# Designing a minibinder for a META domain's strands and helix

The surface to cover is a patch of beta strands and a neighbouring helix on a META domain-containing protein from Rhodobacterales. A 75-residue minibinder lies across both.

Target sequence: MKYLICAAALVTLFSGCKKDETVRAYGGGDATWKLVELNGTTFAADATIAFPEKGKITGTGPCNEFASTIEVPYPWFKAGQIQSSRKACPALAAETAYFRALTDATLVEVSDQVMILSNTDGLSLVFKALEQ

Starting binder: GAKDYMYIFEFYNSNGEVATFLQITPEDDPIPKEEALQLAIEYADDVGIDKEELKEAIENGNYKDEVEDFPESLQ

Predicted starting complex, target first:
């Protein structure tokens, strides 16, 4: 059954060549991003997001490290399930607001050292690049 | 909009120490607990939790779990 083996091999090769179309490929992957404003107000706690691998989100909230997924193409944004530790700290309310905002974002724009997450209901998260 | 939910897992080891794991799901339907535990193992390293201690806690039943609504706003 030589043709069946060739067909299976072709499928596996094709699957291994998928191109990254997410925000990571359009500047998001070039830095770790620090949240500086949430809905027009300075975000006073430490919070970050990064796109270290295809389909992957990592970062830190004010209290806890987190991870999630992203599989929608740029300029769309859709965080998958958020995985996080749950350490108690004074900024836990700010962290919950940050995770809530990440869950609600549907759009992303990267321009130079600035990344903006938003949606059509007035949500806005402004990030600045920490590293290049 | 429907509300999102979260799993909260408290894990224990032979020393009685606790690692707490949070999973926020942006959909209305909670995933099965067994699937949630596997995701906790998968992401343990990314959130600074020792994967092998987590696996052992799960295998021995040394954990507590709880499902809550994920708050819409806390600003």
């Amino acid at each position: 059954m030589k043709y069946l083996i060739c067909a299976a091999a072709l499928v596996t090769l094709f699957s291994g060549c998928k191109k990254d179309e997410t925000v990571r490929a359009y500047g998001g992957g070039d830095a770790t991003w620090k949240l500086v404003e949430l809905n027009g107000t300075t975000f006073a706690a430490d919070a970050t997001i990064a796109f270290p691998e295809k389909g992957k989100i990592t970062g830190t909230g004010p209290c806890n490290e987190f991870a999630s997924t992203i599989e929608v193409p740029y300029p769309w944004f859709k965080a998958g399930q958020i995985q996080s530790s749950r350490k108690a700290c004074p900024a836990l309310a700010a962290e919950t607001a940050y995770f809530r905002a990440l869950t609600d974002a549907t759009l992303v724009e990267v321009s130079d050292q600035v990344m903006i997450l938003s949606n059509t209901d007035g949500l806005s998260l402004v990030f600045k690049a920490l590293e290049q | 909009g429907a509300k999102d939910y979260m799993y909260i897992f408290e894990f224990y080891n032979s020393n009685g120490e606790v690692a707490t794991f949070l999973q926020i799901t942006p959909e209305d339907d909670p995933i099965p607990k067994e699937e949630a535990l596997q995701l906790a193992i998968e992401y343990a390293d990314d959130v600074g939790i020792d994967k092998e201690e987590l696996k052992e806690a799960i295998e021995n039943g040394n954990y507590k779990d709880e499902v809550e609504d994920f708050p819409e706003s806390l600003q």

Every structure and outcome here is a model's prediction, and none comes from an experiment.

At the start, the binder's second strand pairs with the target, backbone to backbone, at target I82, S84 and R86. The binder's helix covers target K56 and E65 to A67, while both ends of the binder approach target R100. Each step applies several swaps to the baseline, the best design so far, and they carry forward only if the result improves on it.

## The paired strand and the target's helix

Which way do Q23I and F70Y shift affinity? Sharply downward, the model predicts. Binder Q23 starts out hydrogen-bonded to target Q83, and binder F70 rests on target F99 and R100. The variant cannot be placed reliably, so the cause stays unclear.

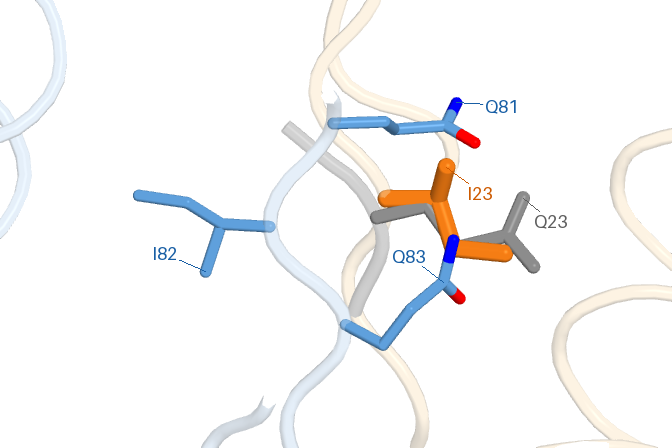
Q23I overlaid on the earlier pose near target Q81 and Q83, with the old side chain gray, the new one orange and target residues blue. Here and below, any dashes link polar atoms that lie close in one sampled model; only those that persist from model to model count as bonds in the text.

Do L39V, G48R, F70W and E72Q reduce affinity? Yes, predicted affinity falls steeply, and no dependable pose emerges. Only binder F70 has substantial contact beforehand, so tryptophan may be too bulky beside target F99, though losing a flexible glycine could also strain the binder.

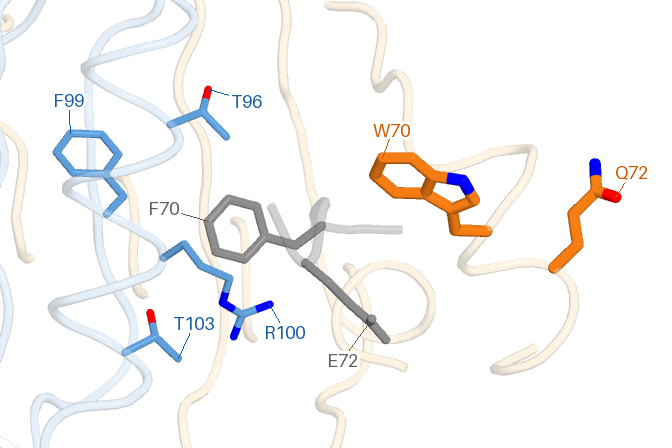
F70W and E72Q overlaid on the earlier pose near target F99 and R100.

What happens to affinity with L22K, P26R, Y43F and E72V? It is predicted to plunge, leaving the binding mode uncertain. Binder L22 pairs with target S84, and a lysine there might be repelled by nearby target R86.

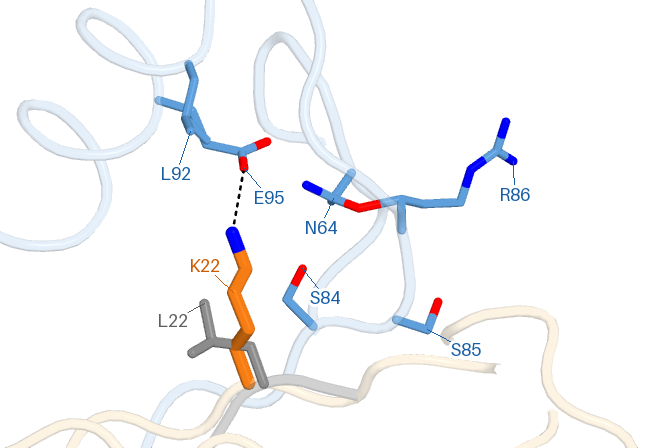
L22K beside target S84, S85 and R86.

In which direction do D4L and F70Y move affinity? Upward, by prediction, and this becomes the baseline. Binder D4 has a salt bridge to target R100 but sits near the like charge of target D104. Leucine removes both and lies against target R100 and T103. Binder Y70 keeps the ring's contacts, adding target T96 and a backbone hydrogen bond with R100, while binder E72 takes over the salt bridge. Less repulsion and closer packing plausibly help, but neither swap is tested alone.

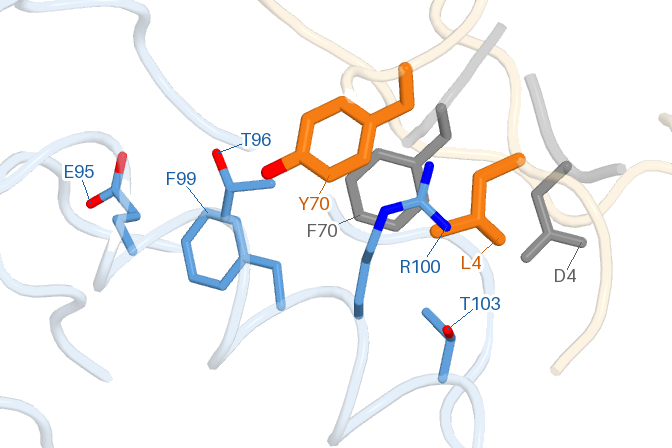
F70Y and D4L beside target T96, F99, R100 and T103.

## The binder's helix and nearby loops

Do L4A, Y7F, I31T and D46T lower affinity? Yes, the model expects a drop. Binder T31 gains a hydrogen bond to target Q81, and binder F7 makes no lasting contact. However, alanine gives up leucine's fit against target R100 and T103, and D46T removes a salt bridge to target K56. Either loss could outweigh the gain.

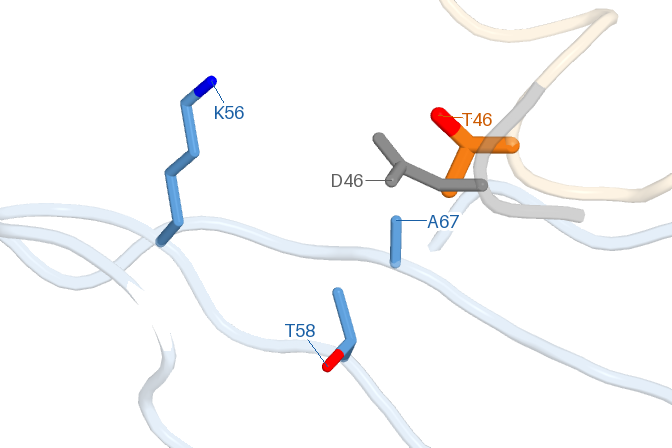
D46T beside target K56, T58 and A67.

What do L4M, I31E, V47S and E72R do to affinity? It falls heavily in the prediction, with no trustworthy placement. Serine probably cannot replace binder V47 against target E65, F66 and S84, and E72R puts a positive charge where an acid pairs with target R100.

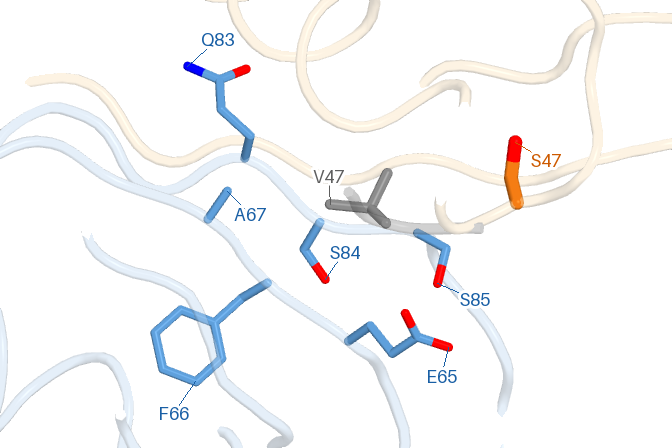
V47S overlaid on the earlier pose near target E65, F66 and S84.

## The second strand and the binder's tail

Where do T20V, L22Q, Q23I and P32S send affinity? Upward, the model says, and all four join the baseline. Binder Q22 keeps the backbone pairing and adds hydrogen bonds to target S84 and R86, polar partners that suit an amide. Binder V20 preserves the contacts with target R86, and binder S32 stays off the interface. Binder I23 loses a hydrogen bond but still rests on target Q81 and Q83.

Glutamine's new bonds are a tempting explanation, though the credit belongs to the group. Q23I also appears in the poorly rated first step, so a failed combination need not condemn each swap in it.

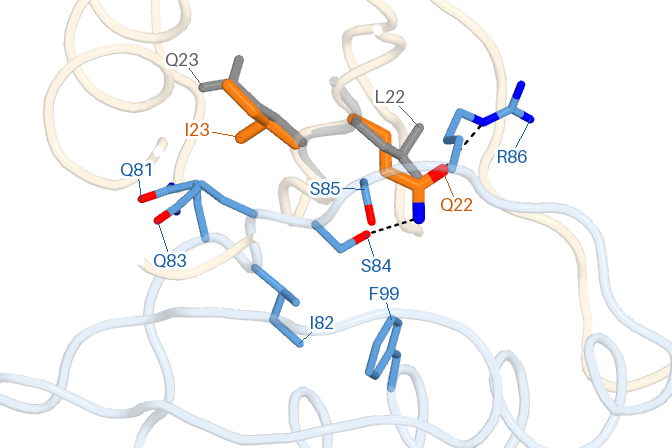
L22Q and Q23I beside target Q81, Q83, S84 and R86.

Do Y43N and Y70F reduce affinity? No, predicted affinity stays about level, so the baseline stands. Binder N43 keeps target A67 but lets go of K56 and Q83. Binder F70 covers target T96 and F99 as tyrosine does, suggesting that the ring matters more than its hydroxyl.

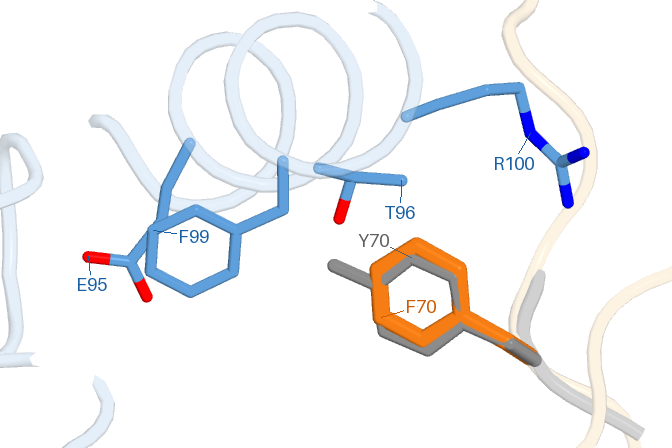
Y70F beside target T96, F99 and R100.

What happens when A2Y, L4N, I31E and Y70E go in? Computed affinity tumbles, and the model cannot settle on a complex. Binder L4 and Y70 both lie against the target's helix, and polar replacements probably cover it poorly.

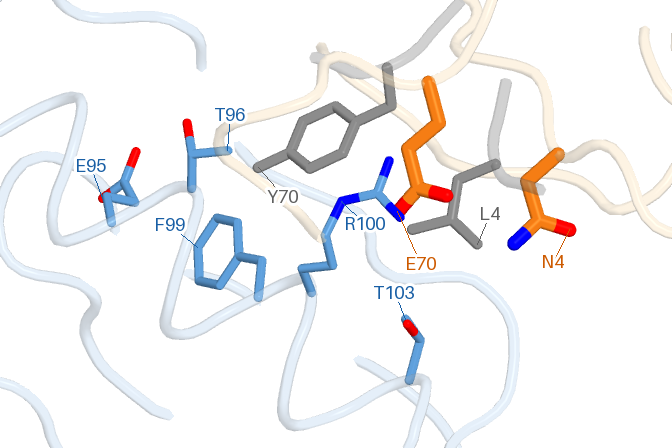
Y70E and L4N overlaid on the earlier pose near target F99, R100 and T103.

Which way do V20I, F21W, V47A and Y70H push affinity? Far down, by prediction. Binder I20 holds target R86, and binder W21 spreads across target Q83 to S85. Yet binder A47 and H70 both lose steady contact. Extra coverage along the strand apparently cannot make up for losses on its flanks.

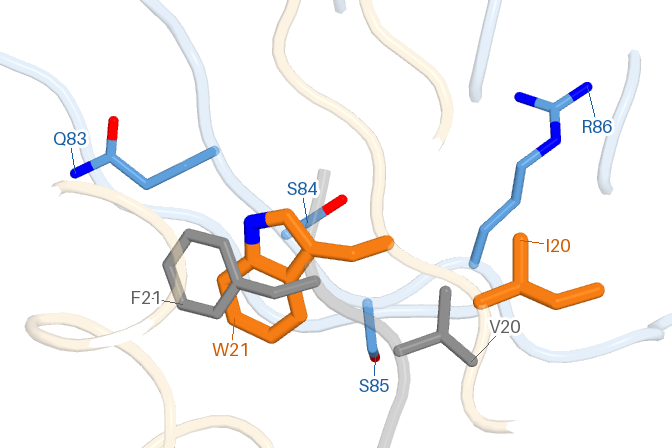
F21W and V20I beside target Q83 to R86.

Do Q22H, T25S, Y43H and V47S weaken binding? Yes, greatly in the model, which finds no convincing pose. Histidine may not reproduce glutamine's bonds to target S84 and R86, and binder position 47 again loses its nonpolar bulk.

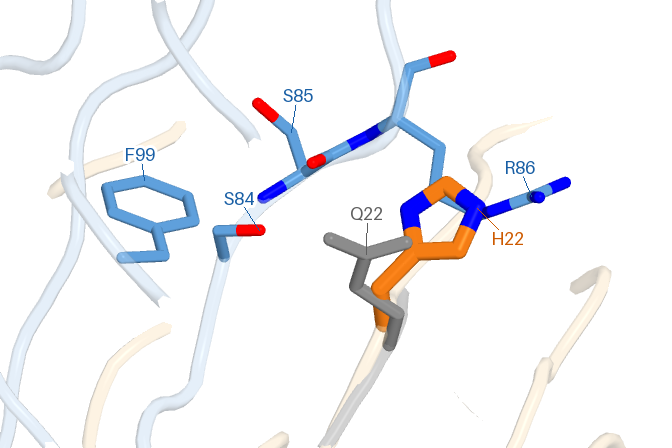
Q22H overlaid on the earlier pose near target S84 and R86.

How does affinity respond to I8T, I23M, P71A and E72P? A large fall is predicted. Binder M23 and A71 retain their predecessors' contacts, but binder T8 only grazes target R86, and E72P removes the salt bridge to target R100. A looser hold on these arginines is a likely cause.

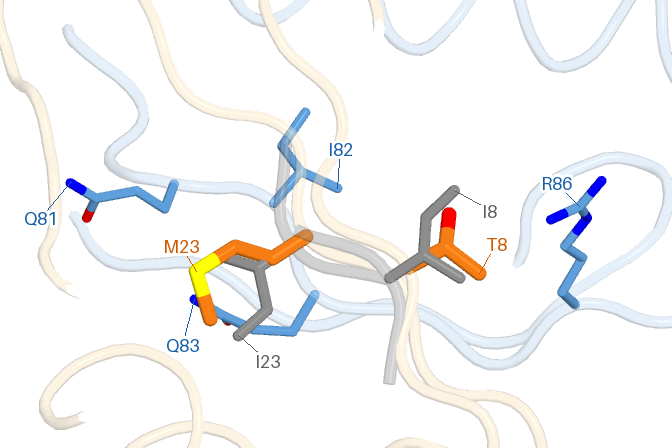
I23M and I8T beside target Q81, Q83 and R86.

## Along the target strand, from Q81 to R86

In which direction do I24P and G48I shift affinity? Steeply downward, the model predicts, with no reliable placement. Binder I24 pairs with the backbone of target I82 and touches target F99. Proline lacks a backbone amide hydrogen and fits strands poorly, so it probably disrupts the pairing.

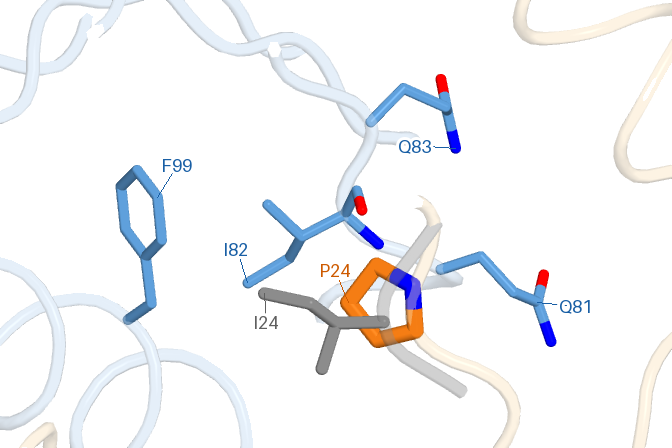
I24P overlaid on the earlier pose near target I82 and F99.

Do Q22S, T25H, V47K and Y70W cost affinity? Yes, the predicted loss is large and the pose unresolved. Serine may be too short to bridge target S84 and R86. Lysine replaces a compact nonpolar contact, and tryptophan at binder position 70 again accompanies a poor result.

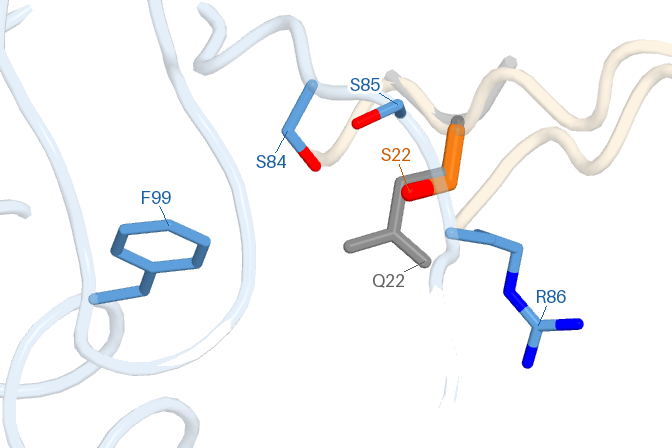
Q22S overlaid on the earlier pose near target S84 and R86.

What becomes of affinity with Q22H, I24L, Y70N and E72Q? It is expected to fall sharply, and no credible complex appears. Binder I24 and Y70 both meet target F99, so reshaping one and removing the other's ring may uncover it. E72Q also removes the charge that pairs with target R100.

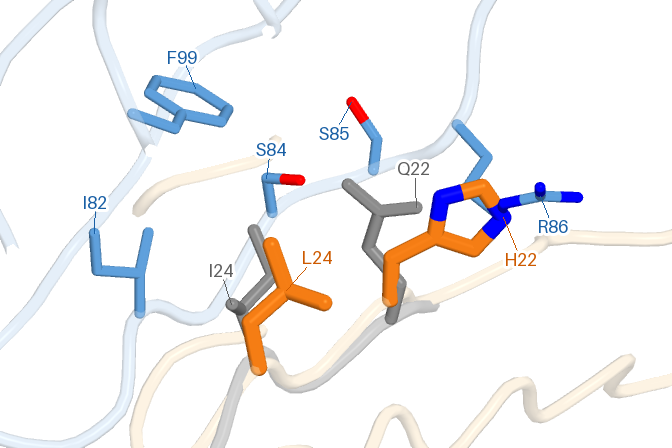
Q22H and I24L overlaid on the earlier pose near target I82, S84 and F99.

Where do I8V, I23D, I24M and E72Q take affinity? Far lower, by prediction. Binder V8 and M24 keep the old contacts. Binder D23 hydrogen-bonds to target Q83 but leaves target Q81, as do binder T25 and D29. Binder Q72 only brushes target R100. Both the retreat from target Q81 and the missing salt bridge could contribute.

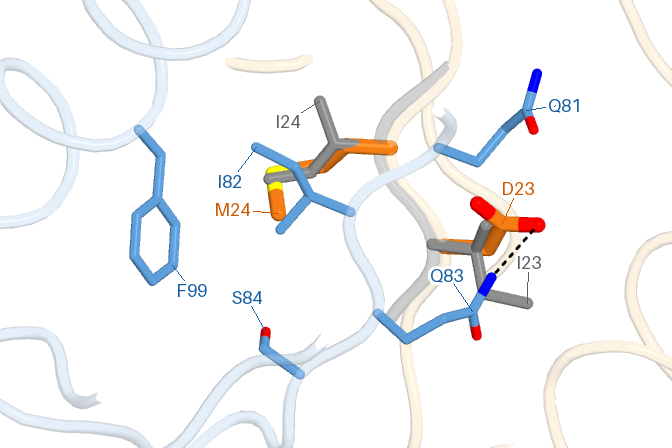
I24M and I23D beside target Q81, I82, Q83 and F99.

Do V20L, Q22D, I23L and L39R reduce affinity? Yes, modelled affinity drops. Binder D22 gains a salt bridge to target R86, but glutamine's side-chain hydrogen bond to target S84 goes, as does the backbone pairing at binder position 20. Binder L23 keeps its partners, while binder R39 trades packing for a hydrogen bond to target Q81. The new charge pair seems insufficient to cover the losses.

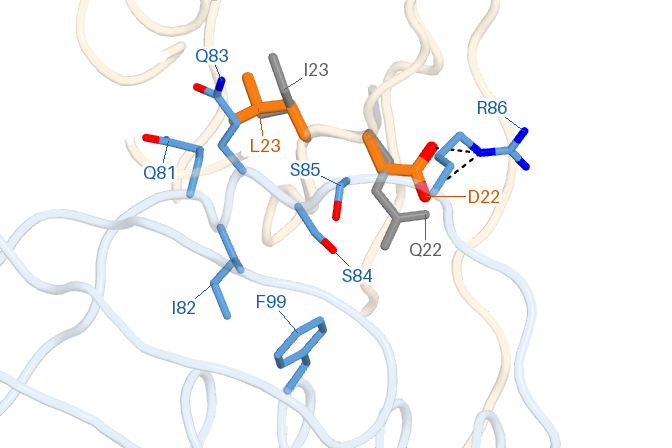
Q22D and I23L beside target Q81, Q83, S84 and R86.

## The patch around target A67

What happens to affinity with D29S and Y43F? It holds about steady in the prediction, and the baseline stays. Binder S29 loses a backbone hydrogen bond with target Q81. Binder F43 keeps target K56, A67 and Q83 and adds T69, so this tyrosine's hydroxyl also looks dispensable.

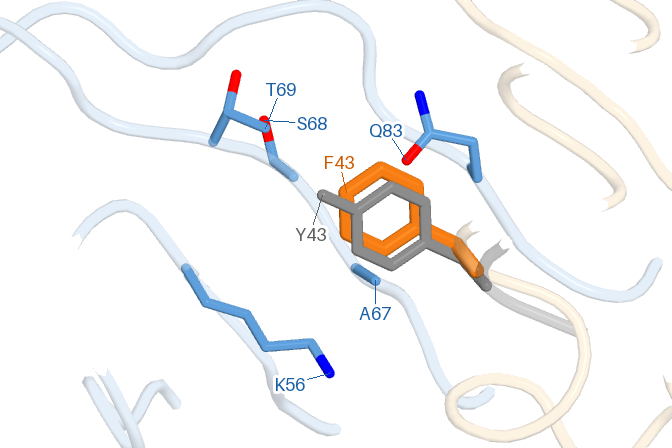
Y43F beside target K56, A67, T69 and Q83.

Which way do L4S, Q22L, L39I and Y43L move affinity? Strongly downward, the model expects, and the pose is uncertain. Leucine cannot make binder Q22's side-chain hydrogen bonds, but earlier baselines dock with leucine there. Other swaps probably contribute, perhaps L4S by shrinking the contact with target R100 and T103.

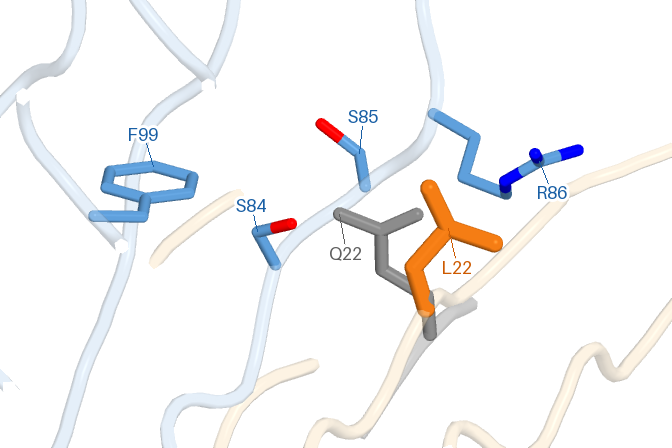
Q22L overlaid on the earlier pose near target S84 and R86.

## The whole interface

The best design carries D4L, T20V, L22Q, Q23I, P32S and F70Y. It is predicted to bind far better than the start, with a confidently modelled interface.

Final binder: GAKLYMYIFEFYNSNGEVAVFQIITPEDDPISKEEALQLAIEYADDVGIDKEELKEAIENGNYKDEVEDYPESLQ

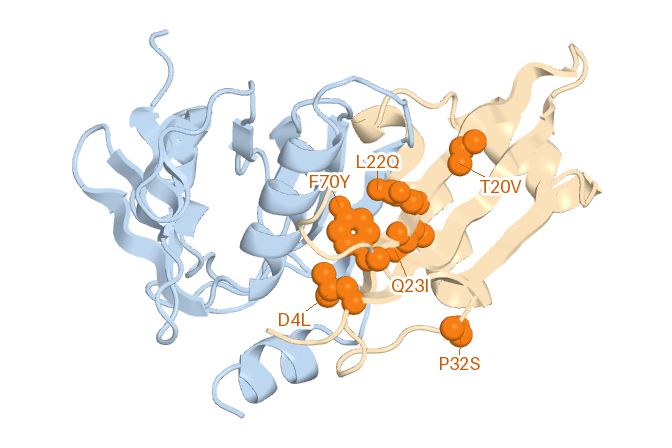
The final complex, with the target pale blue, the binder pale orange and side chains that differ from the start as orange spheres.

The predictions favor a binder strand whose positions 20, 22 and 24 pair with target R86, S84 and I82. Glutamine suits binder position 22, where it can hydrogen-bond, and isoleucine suits 24, where it reaches target F99, with valine at 20 and isoleucine at 23 alongside.

Against the target's helix, they favor leucine at binder position 4, tyrosine or phenylalanine at 70, and glutamate at 72 to pair with target R100. On the binder's helix, they favor valine at 47 and aspartate at 46, facing target K56, while binder position 43 appears more forgiving.

The changes to avoid in the binder are proline in the paired strand, small or polar replacements for L4 and V47, tryptophan or strongly polar residues at 70, and loss of the acid at 72. Because every step combines swaps, these preferences are inferences from the predicted pattern.